Antibody side chains against a DUF1289 protein

A phenylalanine, set in a loop between a lysine and a proline, marks a lysine-rich face of the target, a DUF1289 domain-containing protein from Rhodobacterales.

Target sequence: MGKLPSPCIDVCKYKRAGHCIACSMTKPQKKAFKQIKVAEQRAGFVQLVMAQQAVMGKFPAWPEVYARKCRKKGVAPPDLPEG

Starting antibody Fv: VH: EVQLVESGGGLVQPGGSLRLSCAASGFTLSLYFMNWVRQAPGKGLEWVGEIGPKWLPGTTHYAESVKGRFTISRDDSKNSLYLQMNSLKTEDTAVYYCARESFYIVDGSIYFDRFAPWGQGTTVTVSS VL: DIVMTQTPLSLSVTPGQPASISCKSSQSLGESEEKVSLNWVLQKPGQSPQRLIYESSKRASGVPDRFSGSGSGTDFTLKISRVEAEDVGVYYCMQDLQPNTFGQGTKLEIK

Structure prediction before any mutation:
């Protein structure tokens, strides 16, 4: 399994108590993801972000856009939540 | 066509309450971010608050100057946005606008919709 | 809150000449390779505001190509290559990264 790309999908509007309305990350979380080099740690971080989305509200387009981002980088998308 | 029409403005005393309405036509209001923006006489634009779409709960926000006094809501059956203003102050005197913001997806990329109509405004005067 | 600071606050321009308006934010609105949460809005005399530029540099539908926006991070610029009489009004920058805030506005007048 290759390294998963950032959960960020270039919306970057922090209108949910400092969380992005799309990917759900905060600015510190987005920055922290860039520092993770190990594939398993990146995958774990993406799982955390998806759990965060489930709690905070799901951006309907996130699963489709993120899956495309993964495919463009040659990485199989993870199991994505139903919208 | 896409339109927004504000109503409910008027003269009110300090400490009073007023509810503004914003009727939307040509689109489903609950699918978009909606904003209230105001402009005091001879002054610039001031953002008042926003309410997020139905599918994104927890995205209602207010400017610090109105937090705790103003409440944004919507009624999906009437396709209308509301601004409930309580504990009004003379500083709240302004023309109040509602405005839409949206987004769409093209080729897996997200774009914010430039069709963000503004209403014509409704005037609130807070005076003794 | 993200503070938006515009300069100048007033601008008087001869028709056909260029104009430039600066906007600075107290926090980054997005870096050059990211979507930038900066908009420009024009309010013409006696009219409701209208959006001119979104994502720092993209023109809204129907906006003439003499309007251009640029910038990332905390520094942004709106340029009008050749000012026309219909361009008079007040120009605002607005961020939508966090709950929205406007700059103070720049009044554009014709000499």
């Amino acid at each position: 399994m290759g390294k998963l790309p950032s959960p960020c999908i270039d919306v970057c509007k922090y209108k949910r108590a400092g969380h992005c309305i799309a990917c759900s990350m905060t600015k510190p979380q987005k920055k922290a993801f860039k520092q993770i080099k190990v594939a398993e740690q990146r995958a774990g971080f993406v799982q955390l972000v998806m759990a965060q989305q489930a709690v905070m509200g799901k951006f309907p387009a996130w699963p489709e856009v993120y899956a495309r981002k993964c495919r463009k980088k040659g990485v199989a998308p993870p199991d994505l939540p139903e919208g | 066509e896409v339109q927004l029409v504000e109503s409910g403005g008027g003269l009110v005393q300090p400490g009073g309450s007023l509810r503004l309405s914003c009727a939307a036509s040509g689109f489903t209001l609950s699918l978009y971010f909606m904003n209230w923006v105001r402009q005091a006489p001879g002054k610039g634009l001031e953002w008042v608050g926003e309410i997020g779409p139905k599918w994104l709960p927890g995205t209602t926000h207010y400017a610090e100057s109105v937090k705790g006094r103003f409440t944004i809501s919507r009624d999906d059956s009437k396709n209308s946005l509301y601004l409930q203003m309580n504990s009004l102050k003379t500083e709240d005197t302004a023309v109040y606008y509602c405005a839409r913001e949206s987004f769409y997806i093209v080729d897996g990329s997200i774009y914010f919709d430039r069709f963000a109509p503004w209403g014509q405004g409704t005037t609130v005067t807070v005076s003794s | 809150d993200i503070v938006m600071t515009q300069t100048p606050l007033s601008l008087s321009v001869t028709p056909g000449q260029p104009a430039s308006i600066s906007c600075k934010s107290s926090q980054s609105l997005g870096e050059s390779e990211e979507k930038v949460s900066l908009n420009w809005v024009l309010q013409k005399p006696g009219q409701s505001p209208q959006r001119l530029i979104y994502e720092s540099s993209k023109r809204a539908s129907g906006v003439p190509d003499r309007f251009s926006g640029s910038g990332s991070g905390t520094d942004f610029t709106l340029k009008i290559s050749r000012v026309e009489a219909e361009d008079v009004g007040v120009y605002y920058c607005m961020q939508d990264l966090q709950p929205n805030t406007f700059g103070q506005g720049t009044k554009l007048e014709i000499k």

Residues are numbered sequentially along each chain, not by an antibody scheme. All structures and binding effects were computed, and none was tested by experiment. Each variant was made from, and compared with, the working design, the best obtained up to that point.

1. The first variant combined light-chain E33P in CDR-L1 with light-chain Q98E in CDR-L3. The starting antibody could not be placed reliably on the target, so neither old residue had known contacts. Once both mutations were made, the antibody was predicted to grip about as tightly as before. Its placement stayed too uncertain to interpret, and neither mutation was kept.

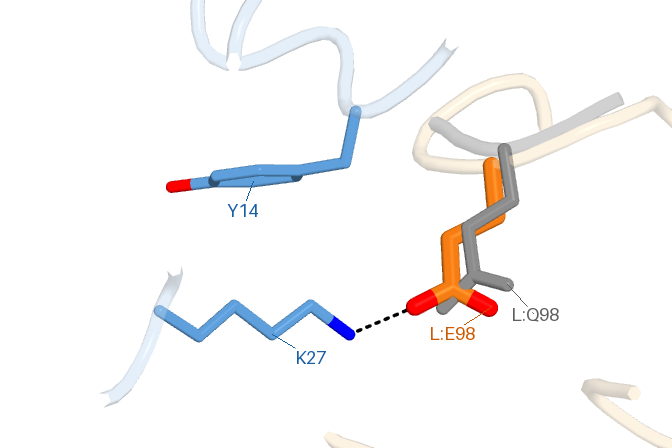
Light-chain Q98E near target Y14 and K27, with the old side chain gray, the new one orange and target residues blue. Each close-up shows one of several predicted models, with close polar atoms joined by dashes; a bond that most other predictions lack is treated as absent in the text.

2. Heavy-chain F103W enlarged an aromatic residue in CDR-H3 whose contacts were likewise unknown. Given this mutation, the model expected improved binding, and it entered the working design. A defined complex emerged, with the tryptophan against target F59, P60 and A61. The broader ring probably covered this nonpolar patch more fully.

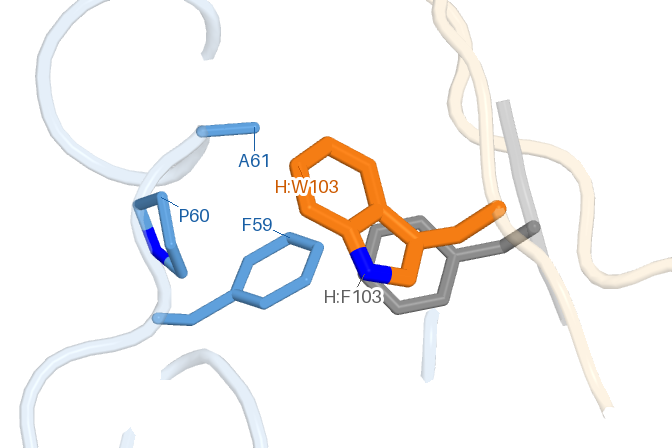
Heavy-chain F103W with target F59, P60 and A61.

3. Heavy-chain W55Y in CDR-H2 was paired with light-chain L97Y in CDR-L3. The tryptophan had rested on target K58, F59 and P60, and the leucine on target Y14. Once both were introduced, the predicted interaction strengthened, and both were carried forward. Light-chain Y97 lay against target Y14 and K27 and formed a backbone-to-backbone hydrogen bond with Y14, while heavy-chain Y55 only grazed target K58 and P60. The antibody shifted, costing heavy-chain E101 its salt bridges to target K13 and K15. The new light-chain contacts may have outweighed these losses, but neither mutation was tested alone.

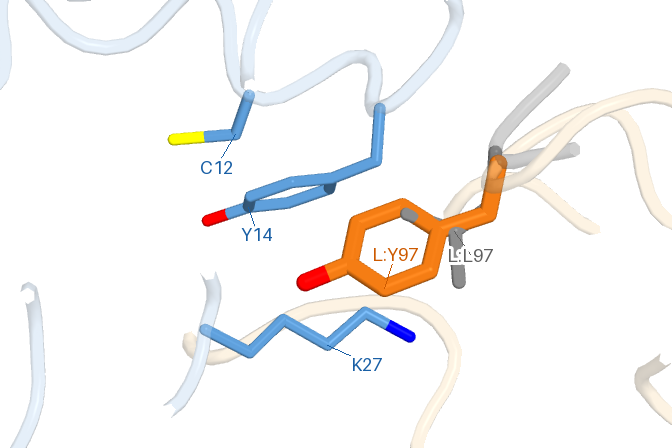
Light-chain L97Y with target C12, Y14 and K27.

4. Heavy-chain L56S in CDR-H2 came with light-chain E31A in CDR-L1. The leucine had touched target I21 and F59, and the glutamate had formed salt bridges with target K30 and K34. Against the working design, the pair was predicted to lose heavily on binding, and it was dropped. The serine hydrogen-bonded to target R16, but heavy-chain P57 and T59 let go of that arginine, and the alanine found no stable partner. Lost nonpolar packing was one plausible cause, though this variant could not divide the blame.

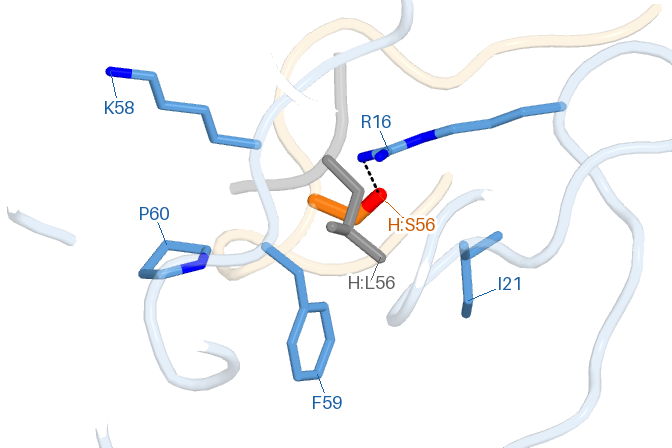
Heavy-chain L56S with target R16, I21 and F59.

5. Heavy-chain P57N replaced a CDR-H2 proline whose backbone had hydrogen-bonded to target R16. The variant was predicted to associate about as readily as the working design, which stayed unchanged. In a shifted complex, the asparagine bonded to the backbone of target V55 and M56, and heavy-chain Y55 settled against target K58, F59 and P60. Contacts with target K15, R16 and A17 were lost, suggesting an even trade.

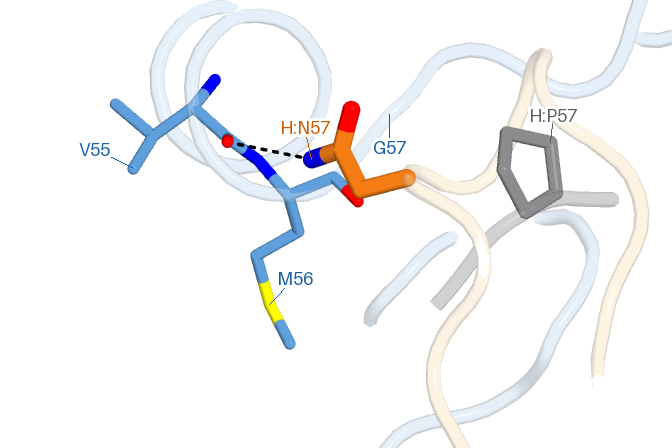
Heavy-chain P57N with target V55, M56 and G57.

6. Heavy-chain D107G removed a CDR-H3 side chain that had only brushed target A61, V65 and R68. With it included, the antibody was expected to track the working design closely, and it was not adopted. The glycine still skimmed target A61 and V65, so the aspartate had apparently contributed little beside this helix.

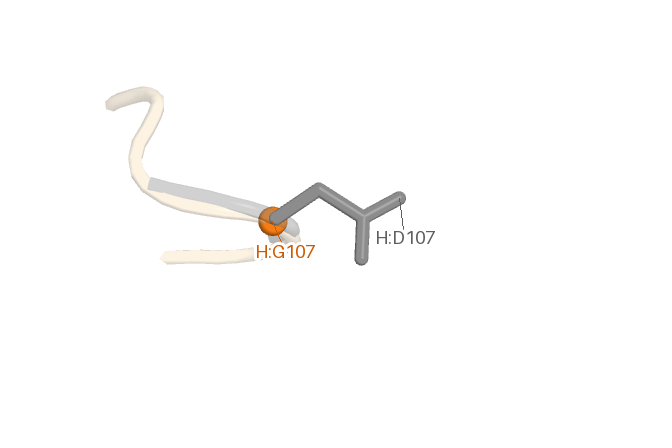
Heavy-chain D107G, with no target residue near enough to be drawn.

7. Heavy-chain I110D put an acid in place of a CDR-H3 isoleucine that had leaned on target K13. Once it was made, the predicted grip became far looser, and the isoleucine was retained. The aspartate made no lasting contact, the antibody moved, and heavy-chain I105 left target F59. The position seemed to need nonpolar bulk: a nearby lysine did not guarantee a salt bridge.

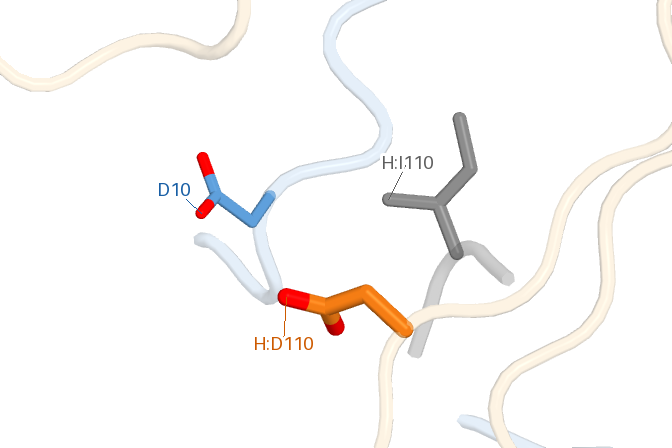
Heavy-chain I110D near target D10, with the earlier antibody superimposed on the new pose.

8. Heavy-chain P57N returned alongside heavy-chain R114S in CDR-H3. The proline's backbone had bonded to target R16, whereas the arginine had no persistent partner on the target. Given both mutations, the model expected better binding, and both joined the working design. The asparagine again reached the backbone of target V55 and M56, and heavy-chain Y55 again engaged target K58, F59 and P60. Since P57N alone had tied, R114S evidently mattered, by itself or in combination. The serine held no target residue, so contacts did not explain why, but shedding positive charge may have suited this basic surface.

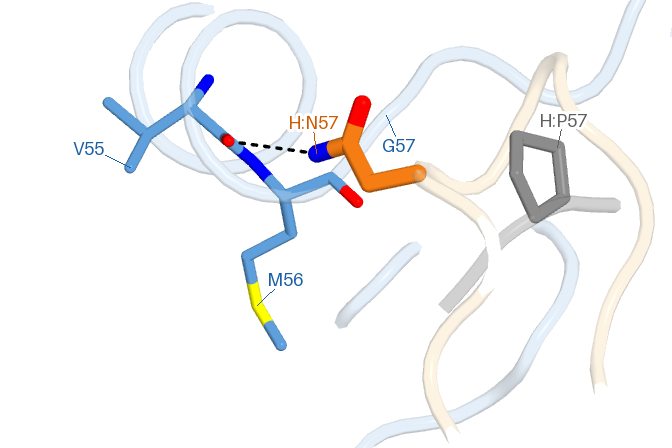
Heavy-chain P57N in the paired variant, with target V55, M56 and G57.

9. Heavy-chain F112Y added a hydroxyl to a CDR-H3 ring nestled among target V11, K13, I21 and F59. Once it was introduced, the modelled interaction weakened, and it was rejected. The tyrosine kept target K13 and I21 but lost V11 and F59, probably because this largely nonpolar niche accommodated the hydroxyl poorly.

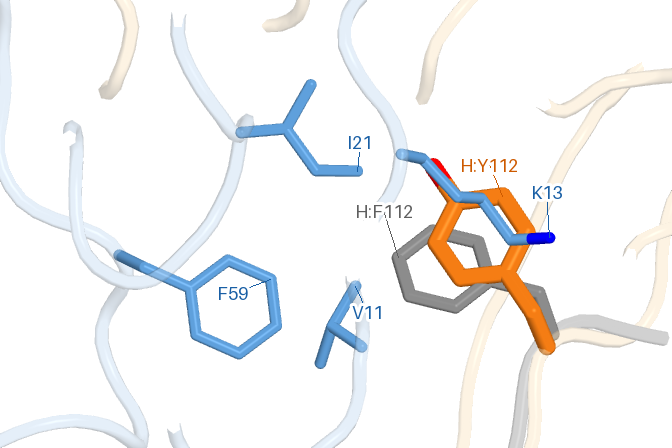
Heavy-chain F112Y with target V11, K13, I21 and F59.

10. Light-chain E31G removed the glutamate that formed a salt bridge with target K30. Against the working design, the prediction was roughly a tie, and the glutamate stayed. The glycine made no regular contact, while heavy-chain H61 picked up target K15. The bridge therefore looked dispensable, hinting that heavy-chain L56S had been the costlier mutation in variant 4, although the background and substitution differed.

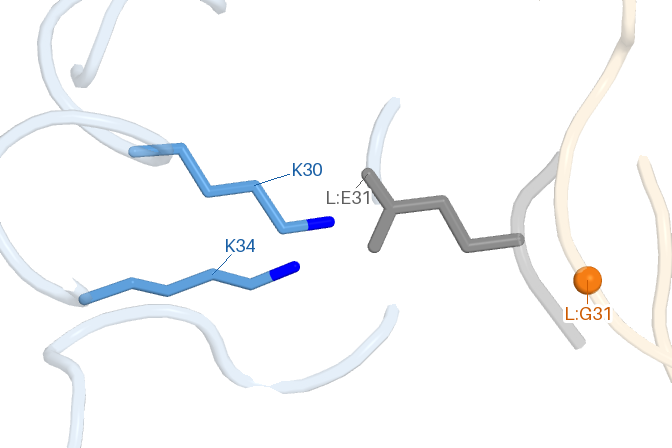
Light-chain E31G with target K30 and K34.

11. Heavy-chain E50M replaced a CDR-H2 glutamate that both lay against target K15 and paired with its charge. This variant was expected to associate about as readily as the working design and was set aside. The methionine kept the packing without the salt bridge, and heavy-chain L56 gained contact with target R16. Packing may have made up for the lost charge pair.

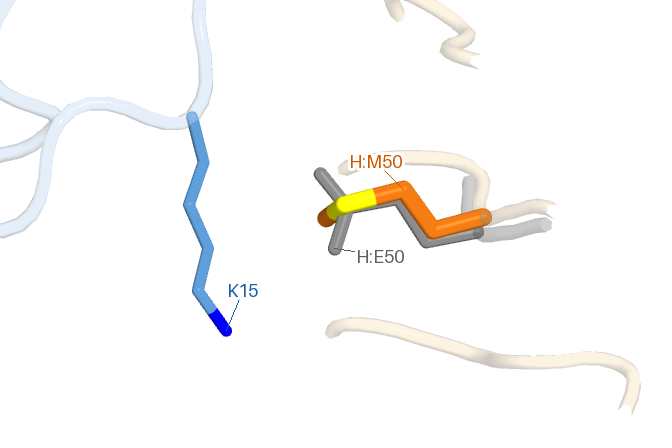
Heavy-chain E50M with target K15.

12. Heavy-chain Y55E was combined with light-chain D96W in CDR-L3. The tyrosine had covered target F59 and P60 and shared a backbone hydrogen bond with K58; the aspartate had formed a salt bridge with target K13. As long as both were included, the antibody was predicted to fall far short of the working design, so neither was kept. It could no longer be placed reliably. Lost ring packing, a lost charge pair or crowding by tryptophan could each have contributed.

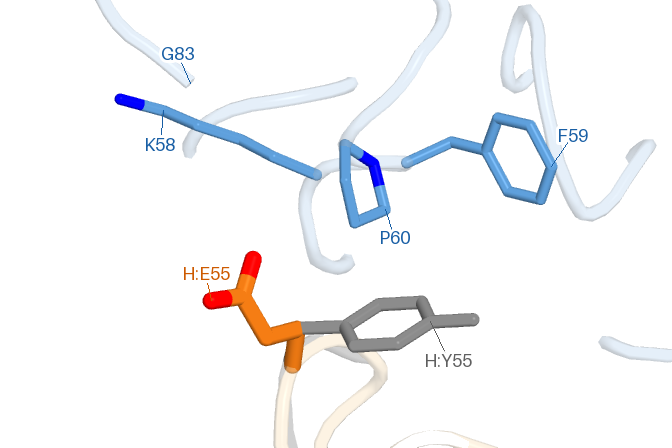
Heavy-chain Y55E with target K58, F59 and P60.

13. Heavy-chain L56T accompanied light-chain S37G in CDR-L1. The leucine had rested on target G57 and K58, and the serine had hydrogen-bonded to target K13. Once both were made, the antibody was predicted to grip more loosely, and they were discarded. The threonine met target R16 through packing and a backbone hydrogen bond, the glycine scarcely reached K13, and heavy-chain N57 lost its bond to target M56. Either mutation might have been responsible.

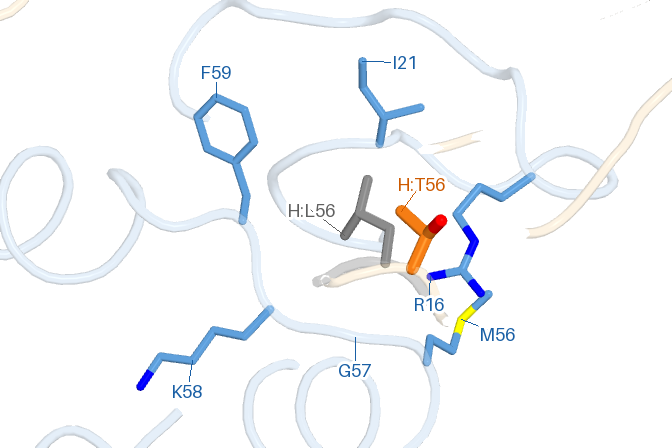
Heavy-chain L56T with target R16, M56, G57 and K58.

14. Heavy-chain G52M added a side chain at a CDR-H2 position with no sustained target contact. Given this mutation, the model expected improved binding, and it was carried forward. The methionine lay against target R16, probably filling unused space along the arginine's hydrocarbon stem.

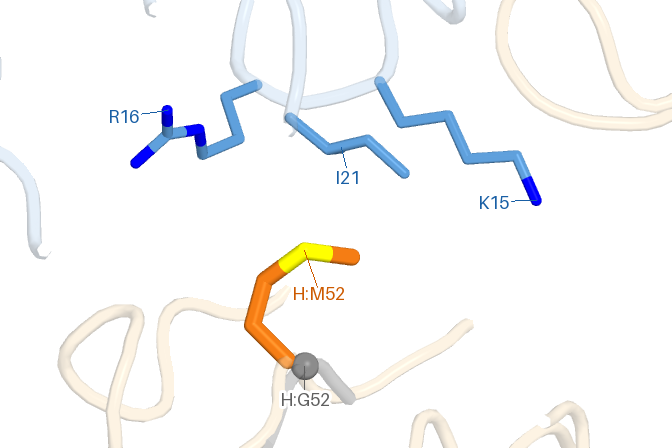
Heavy-chain G52M with target K15, R16 and I21.

15. Heavy-chain Y55S removed the ring covering target F59 and P60 from a residue whose backbone bonded to target K58. Once it was introduced, the computed interaction weakened, and the tyrosine was retained. The serine kept that bond, added another to the K58 backbone and still touched P60, but lost F59. An extra hydrogen bond apparently could not replace aromatic packing.

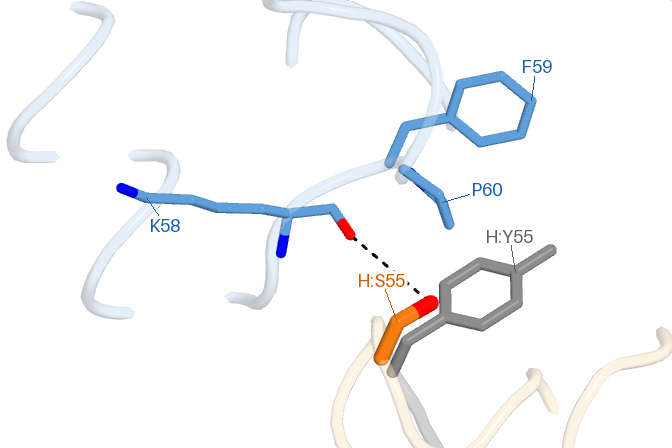
Heavy-chain Y55S with target K58, F59 and P60.

Variant 14 was the best overall, with a confidently modelled interface and far better predicted binding than the start. It carried heavy-chain G52M, W55Y, P57N, F103W and R114S, plus light-chain L97Y.

Final design: VH: EVQLVESGGGLVQPGGSLRLSCAASGFTLSLYFMNWVRQAPGKGLEWVGEIMPKYLNGTTHYAESVKGRFTISRDDSKNSLYLQMNSLKTEDTAVYYCARESWYIVDGSIYFDSFAPWGQGTTVTVSS VL: DIVMTQTPLSLSVTPGQPASISCKSSQSLGESEEKVSLNWVLQKPGQSPQRLIYESSKRASGVPDRFSGSGSGTDFTLKISRVEAEDVGVYYCMQDYQPNTFGQGTKLEIK

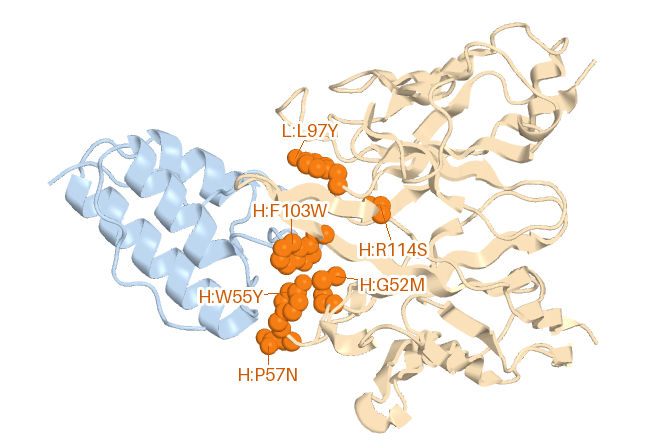
The whole final complex, with the target pale blue, the antibody pale orange and side chains that differ from the start as orange spheres.

The predictions favored nonpolar cover around target F59: tryptophan at heavy-chain 103, an aromatic ring at heavy-chain 55, phenylalanine at heavy-chain 112, and isoleucine at heavy-chain 110, which finally touched target I9, V11, F59 and V65. They also favored methionine at heavy-chain 52 against target R16. Support came only from paired mutations for heavy-chain L56, N57 and S114, for light-chain Y97 beside target Y14, and for light-chain S37 and D96 as polar partners of target K13.

Although the site was basic, the acids at heavy-chain 50 and 107 and light-chain 31 were each replaceable at little predicted cost. The changes to avoid were those that put polarity where packing was needed: an acid at heavy-chain 110, a hydroxyl on the ring at heavy-chain 112, or a small polar residue at heavy-chain 55 and probably 56.